# Designing a minibinder for a DUF469 family protein

The target is a DUF469 family protein from Pseudomonadota.

Target sequence: MLIHTPSRKRIRRLNVRQRKKLRVGEFRESCFEVKIRFKQPLTELNYGTWWGAVVDLIEANHLLICGIGGQLPLIETNGIVSAADRKSPTEEDRLAVLAGLQGLTEVASVQVGDFVCAWYGPFDI

Starting binder: QTLIEEFKSRLLRRKEVLSEDKFVRAADSGFEDLDYFESNGLISKEEAEEMEDLVDENLDEVLQ

In silico complex, binder last:
């Protein structure tokens, strides 16, 4: 059966394997939003380096981040932080992320949100 | 190039350290990153397709 499919990325997210795993794990997890504002807009020249630094910082704390995109030049962005190897991030994790992100040279300010259900949390932002 | 190398490195590191269900979530985020990179001209369409294939390959390994 040959089907013209919509966005390949949409289909990949919704495949049977992914939906099964996400339903089990996500009903039991929390996450929190971060909102990041830059001193100067990020451009094609420095976005990738900043992106790498953020992901390294987050993963060093045994957490994951998604999002952190937007139209370049980018003055403001947000992301969702969740735990990598446990069910939920802790208050200590949230404080560490706040401090780490604030320490990055490009960053003017950071706001961290309340813990929300990972399944429904991204919809509030 | 640097962005593609960084993306690849993180995908493989995440596969090594994350549990199966967490890697699935990380992979979903990776597809979104690639869409963003491509739509903003940070990588080519061909580069995005190559990385999407790489994500799929590693998802298949984890889910088997």
């Amino acid at each position: 059966m040959l089907i013209h499919t919509p966005s390949r990325k949409r289909i990949r997210r919704l495949n049977v394997r992914q939906r099964k795993k996400l339903r089990v794990g996500e009903f039991r997890e929390s996450c929190f939003e971060v909102k990041i504002r830059f001193k100067q807009p990020l451009t094609e020249l420095n976005y990738g380096t900043w992106w790498g630094a953020v992901v390294d910082l987050i993963e060093a704390n045994h957490l994951l981040i998604c999002g952190i995109g937007g139209q370049l030049p980018l003055i403001e962005t947000n992301g969702i932080v969740s735990a990598a190897d446990r069910k939920s991030p802790t208050e200590e994790d949230r404080l560490a992320v706040l401090a780490g992100l604030q320490g990055l040279t490009e960053v003017a300010s950071v706001q961290v949100g309340d813990f929300v259900c990972a399944w429904y949390g991204p919809f509030d932002i | 190039q640097t962005l593609i190398e960084e993306f690849k490195s993180r995908l493989l590191r995440r596969k090594e350290v994350l549990s199966e269900d967490k890697f699935v979530r990380a992979a979903d985020s990776g597809f979104e990153d690639l869409d963003y990179f491509e739509s903003n001209g940070l990588i080519s369409k061909e580069e995005a397709e190559e990385m999407e294939d790489l994500v799929d390959e590693n998802l298949d390994e984890v889910l088997q």

Nothing here is measured in a lab: every structure and every outcome is a computer prediction.

## The end of helix 2 and the target's aromatic patch

What happens when F37->V and L42->A shrink two hydrophobic side chains, one in the binder's helix 2 and one in the loop after it? Computed binding goes down. In the starting design, F37 rests against target Y47 and W51, while L42 lies against target E44, Y47 and L72.

The new design cannot be placed reliably, so its contacts are unknown, but valine and alanine probably cover too little of this patch. The start remains the incumbent, the best design so far and the base for the next substitutions.

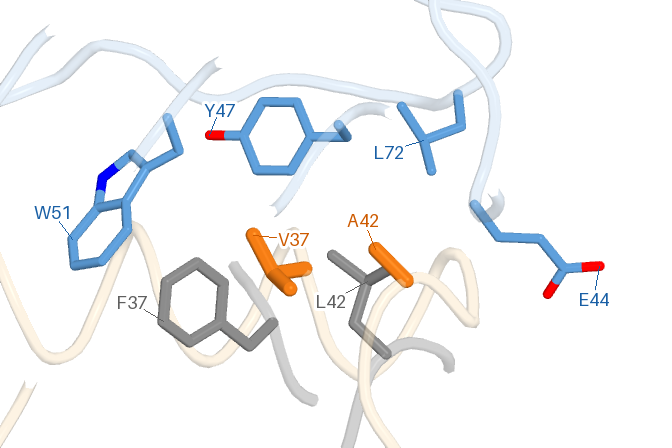
F37->V and L42->A, with old side chains in gray, new ones in orange, and target E44, Y47, W51 and L72 in blue. Here and below, any dashes link polar atoms that lie close in one sampled model; the description keeps to bonds found in a majority of the models.

How does the binder fare with L42->S in that loop and D56->E in its helix 3? Predicted binding is weaker, and neither substitution is kept. Serine offers little to the nonpolar surface that leucine covers, and the longer glutamate might disturb the salt bridge between binder D56 and target R12. With two changes and an uncertain pose, either could be responsible.

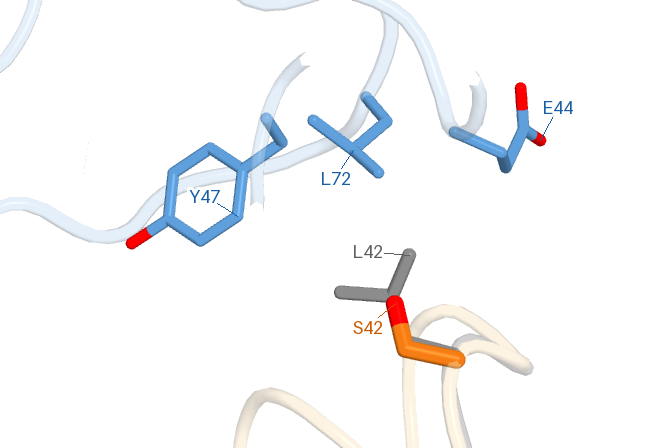
L42->S near target E44, Y47 and L72, with the variant laid onto the earlier design's pose.

What about F37->D, paired with E49->M in helix 3? This is a predicted loss, so the incumbent stays. Binder E49 only grazes target R8, which makes position 37 the likelier cause: a small charged group replaces a ring beside the aromatic target residues Y47 and W51. No dependable pose is available to check that inference.

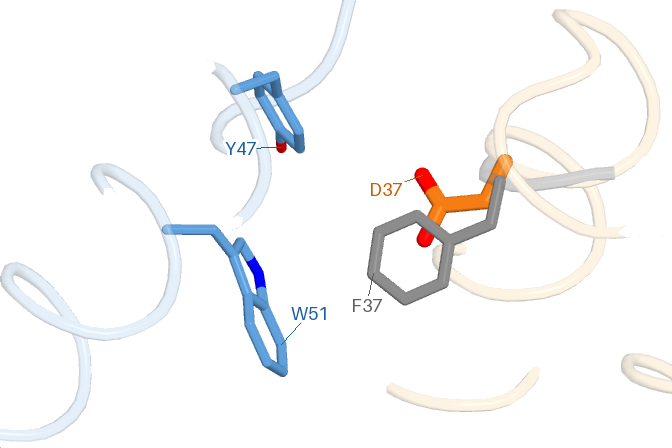
F37->D beside target Y47 and W51, with the variant overlaid on the earlier design's pose.

What does D33->S, one turn earlier in helix 2, do alone? It lowers computed binding and is dropped. The aspartate sits against target W51, and with serine the binder has no trustworthy placement. A small polar side chain is apparently not enough here, though it is unclear whether shape or charge is what is missing.

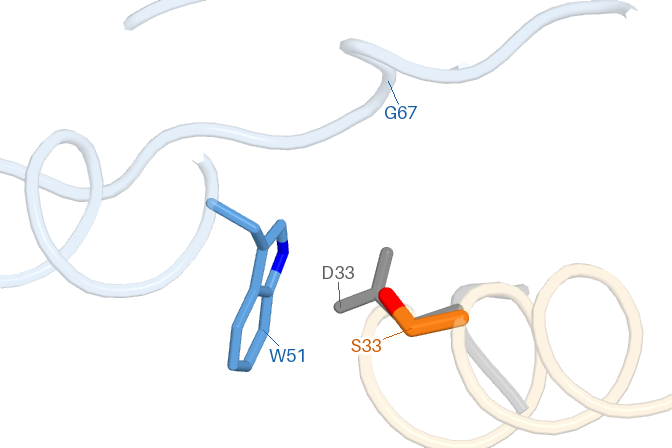
D33->S with target W51 and G67.

## Helix 1 opposite target D56

What follows from reversing a charge in helix 1 with E6->K? Computed binding goes up sharply, and this design becomes the incumbent. Binder E6 lies against target W51 and G52, with its negative charge close to that of target D56. Lysine keeps the packing and forms a salt bridge with that aspartate, so the gain plausibly comes from turning repulsion into attraction.

The pose also shifts. Binder F7 meets target W51, and binder R10 gives up its bridge to target D56 while gaining a hydrogen bond to the backbone of target I65. Binder D21 leaves the like charge of target E29 and settles against target W119.

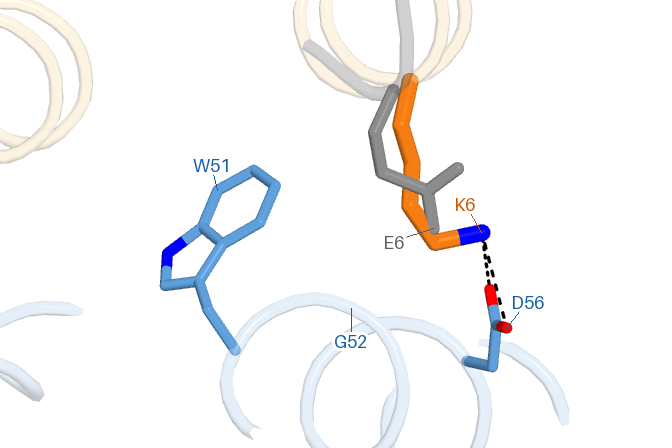
E6->K with target W51, G52 and D56.

## Along the two contact helices

With K6 in place, what is the effect of R25->F and S29->A in helix 2? The result is a large predicted loss. In the incumbent, R25 leans on target W119 and hydrogen-bonds to the backbone of target A118, while S29 touches target C66 and bonds to the backbone of target G67.

Both new side chains contact target C66, but neither can donate a hydrogen bond. Nonpolar contact seems a poor trade for those bonds, although the two substitutions cannot be judged separately.

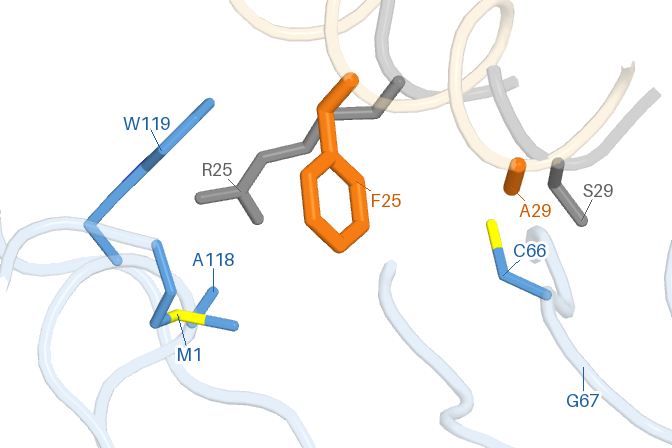
R25->F and S29->A with target C66, G67, A118 and W119.

How do L3->T and R13->N, toward opposite ends of helix 1, compare with the incumbent? Predicted binding is much weaker. Binder L3 covers target G48 and W51, which the shorter, more polar threonine hardly reaches. Position 13 only brushes target E59 before and after. Lost packing at position 3 is the more visible explanation, but removing a positive charge near target E59 may matter too.

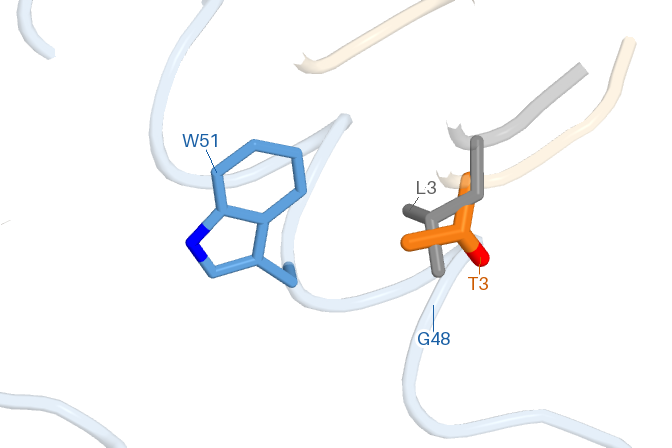
L3->T beside target G48 and W51.

Does L18->V, in the loop joining these helices, make a difference? Computed binding is about the same, and the incumbent keeps L18. Leucine touches target L64 and A84, whereas valine reaches only A84. Elsewhere, target E59 loses its salt bridge with binder R10 and gains contact with binder R13. The loop's reach to target L64 appears dispensable.

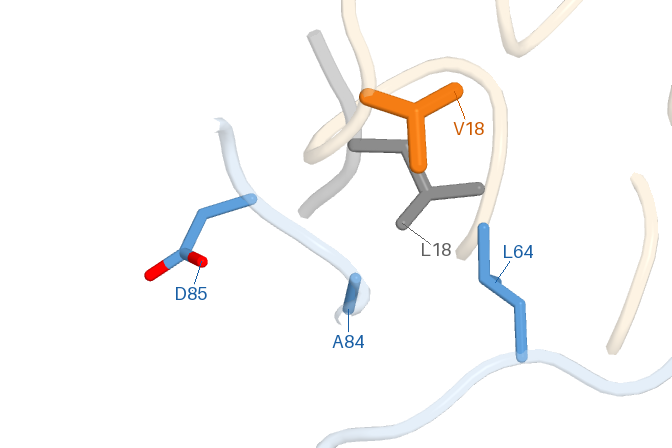
L18->V with target L64, A84 and D85.

## Helix 2 and the target stretch from L64 to L72

What if Y36->Q exchanges a ring in helix 2 for a flexible amide? Computed binding falls steeply. Tyrosine lies across target G69, G70 and Q71. Glutamine still touches both glycines and adds a hydrogen bond to the G70 backbone, but it loses Q71. The hydrogen bonds from binder S29 to target G67 and from binder S39 to target Q71 also disappear. Glycines leave the backbone exposed, and a flat ring probably covers it better than a slender side chain does.

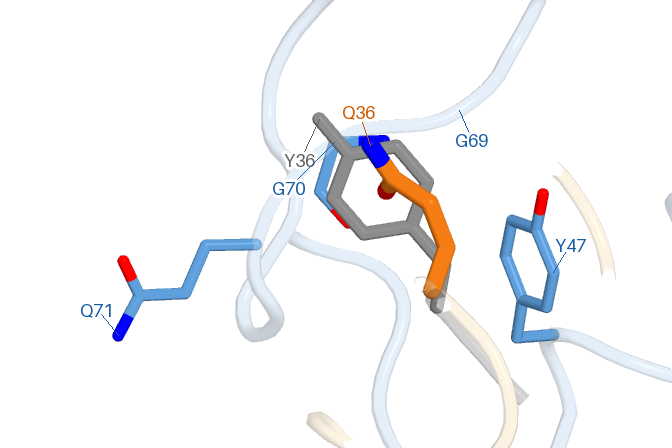
Y36->Q with target Y47, G69, G70 and Q71.

Where do S29->D and D33->L, which move a negative charge one turn along helix 2, leave the design? They leave it far behind the incumbent in predicted binding. The local contacts do not explain why, since position 29 keeps target C66 and G67 and position 33 keeps target W51. Farther away, binder F7, K22 and Y36 lose their packing with target W51, D85 and Q71 respectively, hinting at a poorer overall fit.

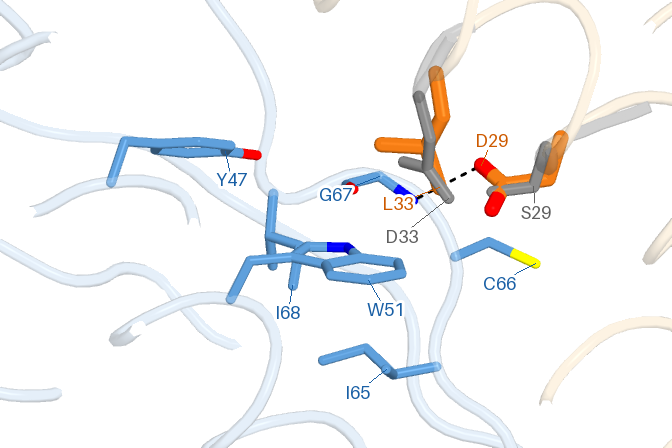
S29->D and D33->L among target Y47, W51, I65, C66, G67 and I68.

And what does D33->I do as a single substitution? It brings a large predicted loss. Although isoleucine is more hydrophobic, it scarcely meets target W51, where aspartate sits snugly. The pose shifts, binder F7 also comes away from that tryptophan, and binder S29 loses its bond to target G67. A side chain that branches close to the backbone may fit this space poorly.

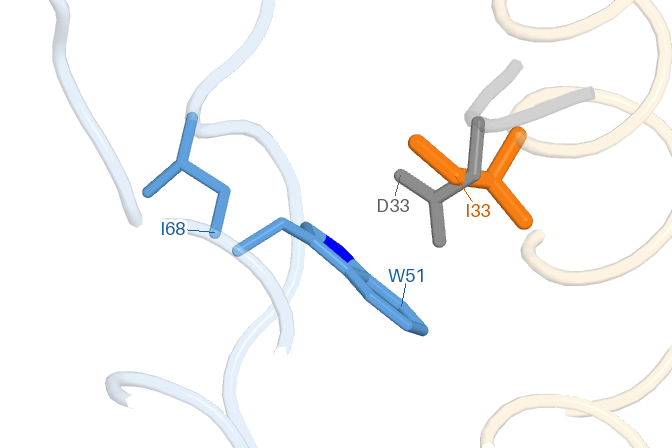
D33->I beside target W51 and I68.

What comes of combining L11->I in helix 1 with A26->V in helix 2? Predicted binding is stronger, and both substitutions join K6 in the new incumbent. Alanine at 26 just skims target L64 and C66, while the larger valine makes real contact with L64. Binder K22 also gains target L64 and exchanges its contacts with target D85 for a bond to the backbone of target R86.

Position 11 has no lasting target contact in either form. Filling a small gap at 26 is thus the simpler explanation, but an effect of I11 within the binder cannot be excluded.

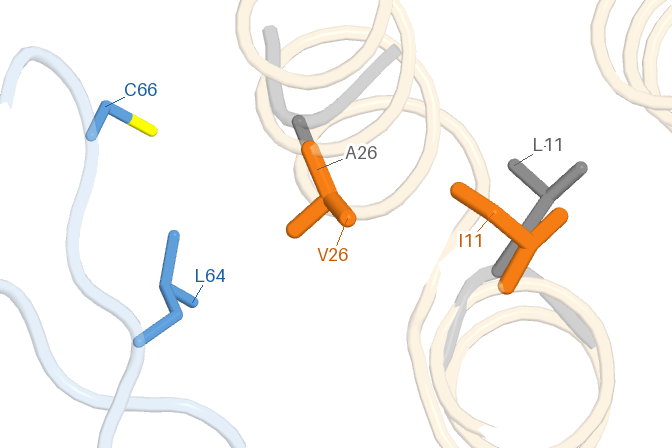
A26->V and L11->I, with target L64 and C66.

How does this incumbent respond to S29->D together with N40->R, late in helix 2? Computed binding drops a long way. Binder N40 hydrogen-bonds to target Q71 and to the backbone of target G70 and L72, and arginine retains only the G70 bond. Aspartate at 29 still touches target C66 but has no bond to G67. The pose shifts as well, parting binder D33 from target W51. The thinner hydrogen-bond network is a likely cause, with each substitution's share unknown.

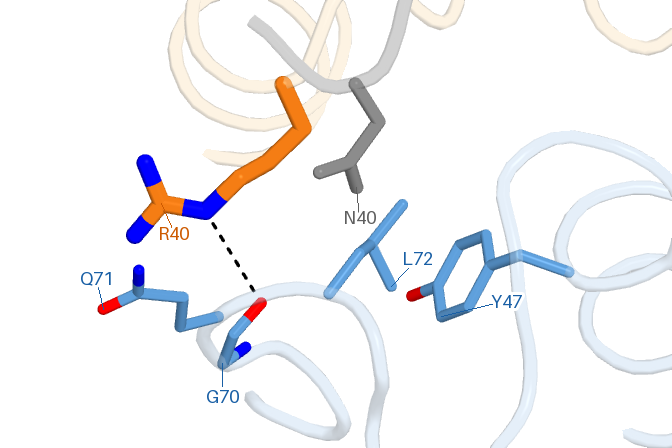
N40->R with target Y47, G70, Q71 and L72.

What does D33->L do when binder S29 is left in place? It gives a predicted loss. Leucine contacts target W51 as aspartate does, so that contact alone explains little. Elsewhere, binder L3 loses target G48, and binder Y36 and S39 lose their hold on target Q71. Since serine, isoleucine and leucine all fall short, aspartate may help seat the helix in a way that none of them reproduces.

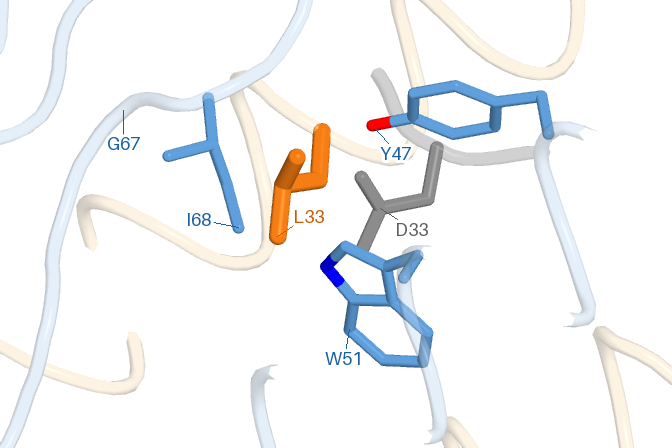
D33->L among target Y47, W51, G67 and I68.

## The ends of the contact helices

What happens when K22->R changes the shape of a positive side chain early in helix 2? Computed binding goes down. Lysine lies along target L64, A83 and A84 and bonds to the backbone of target A83 and R86. Arginine takes different partners, forming a salt bridge with target E29, a hydrogen bond with target S82 and a contact with target W119. These apparently do not make up for lysine's close fit against the backbone.

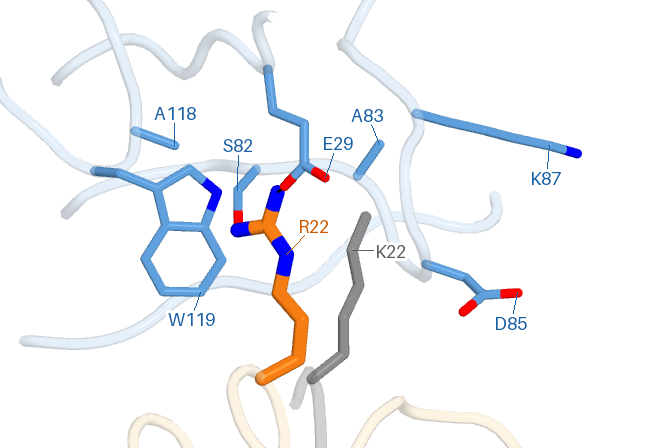
K22->R with target E29, S82, A83 and W119.

How does L3->P, near the start of helix 1, turn out? Predicted binding is weaker. Leucine spans target G48 and W51, but proline reaches only G48, and binder R10 also loses its contact with W51. As with threonine, reduced coverage of the tryptophan is a plausible reason, and proline may additionally alter the helix's first turn.

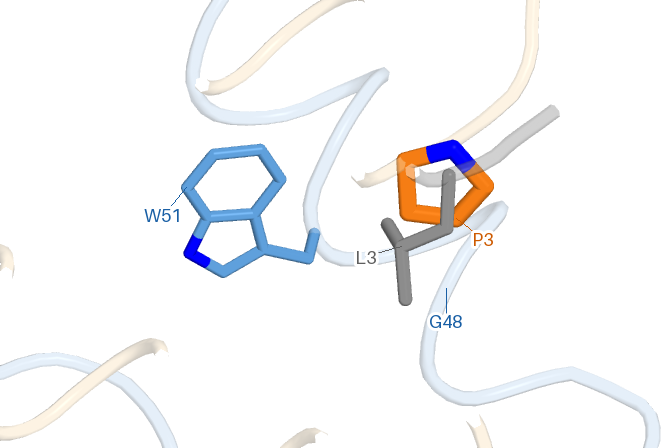
L3->P beside target G48 and W51.

What if R13->Y, late in helix 1, accompanies D33->L? The predicted loss is large, and the incumbent stands. Binder R13 forms a salt bridge with target E59, a residue that tyrosine hardly reaches. Leucine at 33 still meets target W51, but the pose shifts and binder Y36 and S39 let go of target Q71. Because D33->L alone costs less against the same incumbent, R13->Y seems to add to the loss, probably through the missing bridge.

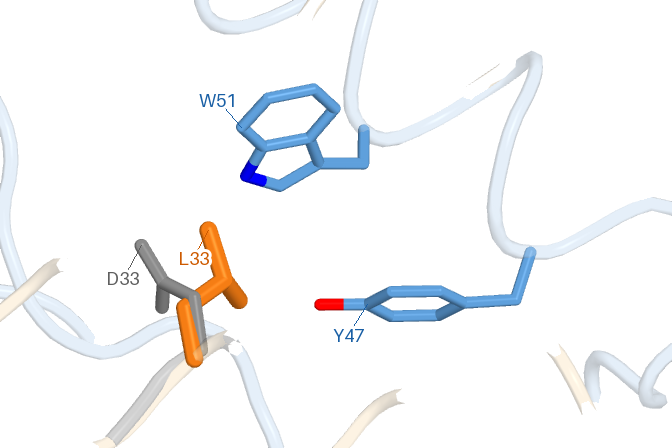
D33->L with target Y47 and W51, with the old binder laid onto the new pose.

## The whole interface

The best design carries E6->K, L11->I and A26->V, and its predicted binding is far stronger than that of the start.

Final binder: QTLIEKFKSRILRRKEVLSEDKFVRVADSGFEDLDYFESNGLISKEEAEEMEDLVDENLDEVLQ

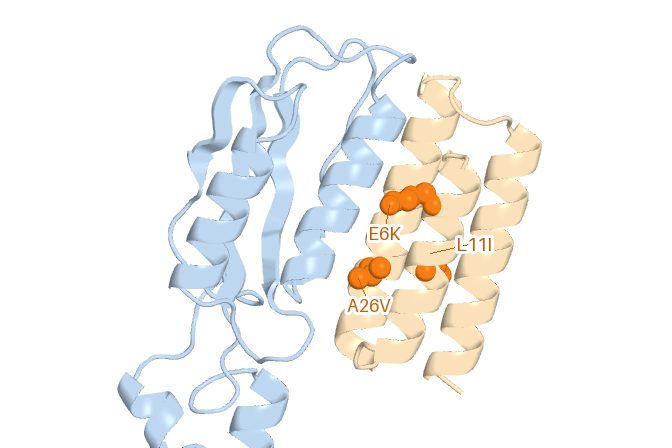
The whole final complex, with the target in pale blue, the binder in pale orange and the side chains that differ from the start as orange spheres.

The predictions favor a binder that meets target D56 and E59 with positive charge. Lysine at binder position 6 has the clearest support, while R10 and R13 both bridge to target E59 in the final model. They also favor generous hydrophobic cover of target Y47 and W51, supplied by binder L3, F7, F37 and L42.

Along helix 2, single substitutions support lysine at 22 against the target backbone, aspartate at 33 beside target W51, and tyrosine at 36 over the target's glycines. Paired substitutions suggest, less firmly, a modest hydrophobic side chain at 26 and the hydrogen-bonding side chains R25, S29 and N40. Loop position 18 accepts leucine or valine.

The predictions disfavor an acid facing target D56, smaller or polar replacements at binder positions 3, 37 and 42, and leucine or isoleucine at 33. They also caution against judging a substitution by one new bond, since both Y36->Q and K22->R gain polar contacts and still lower computed binding.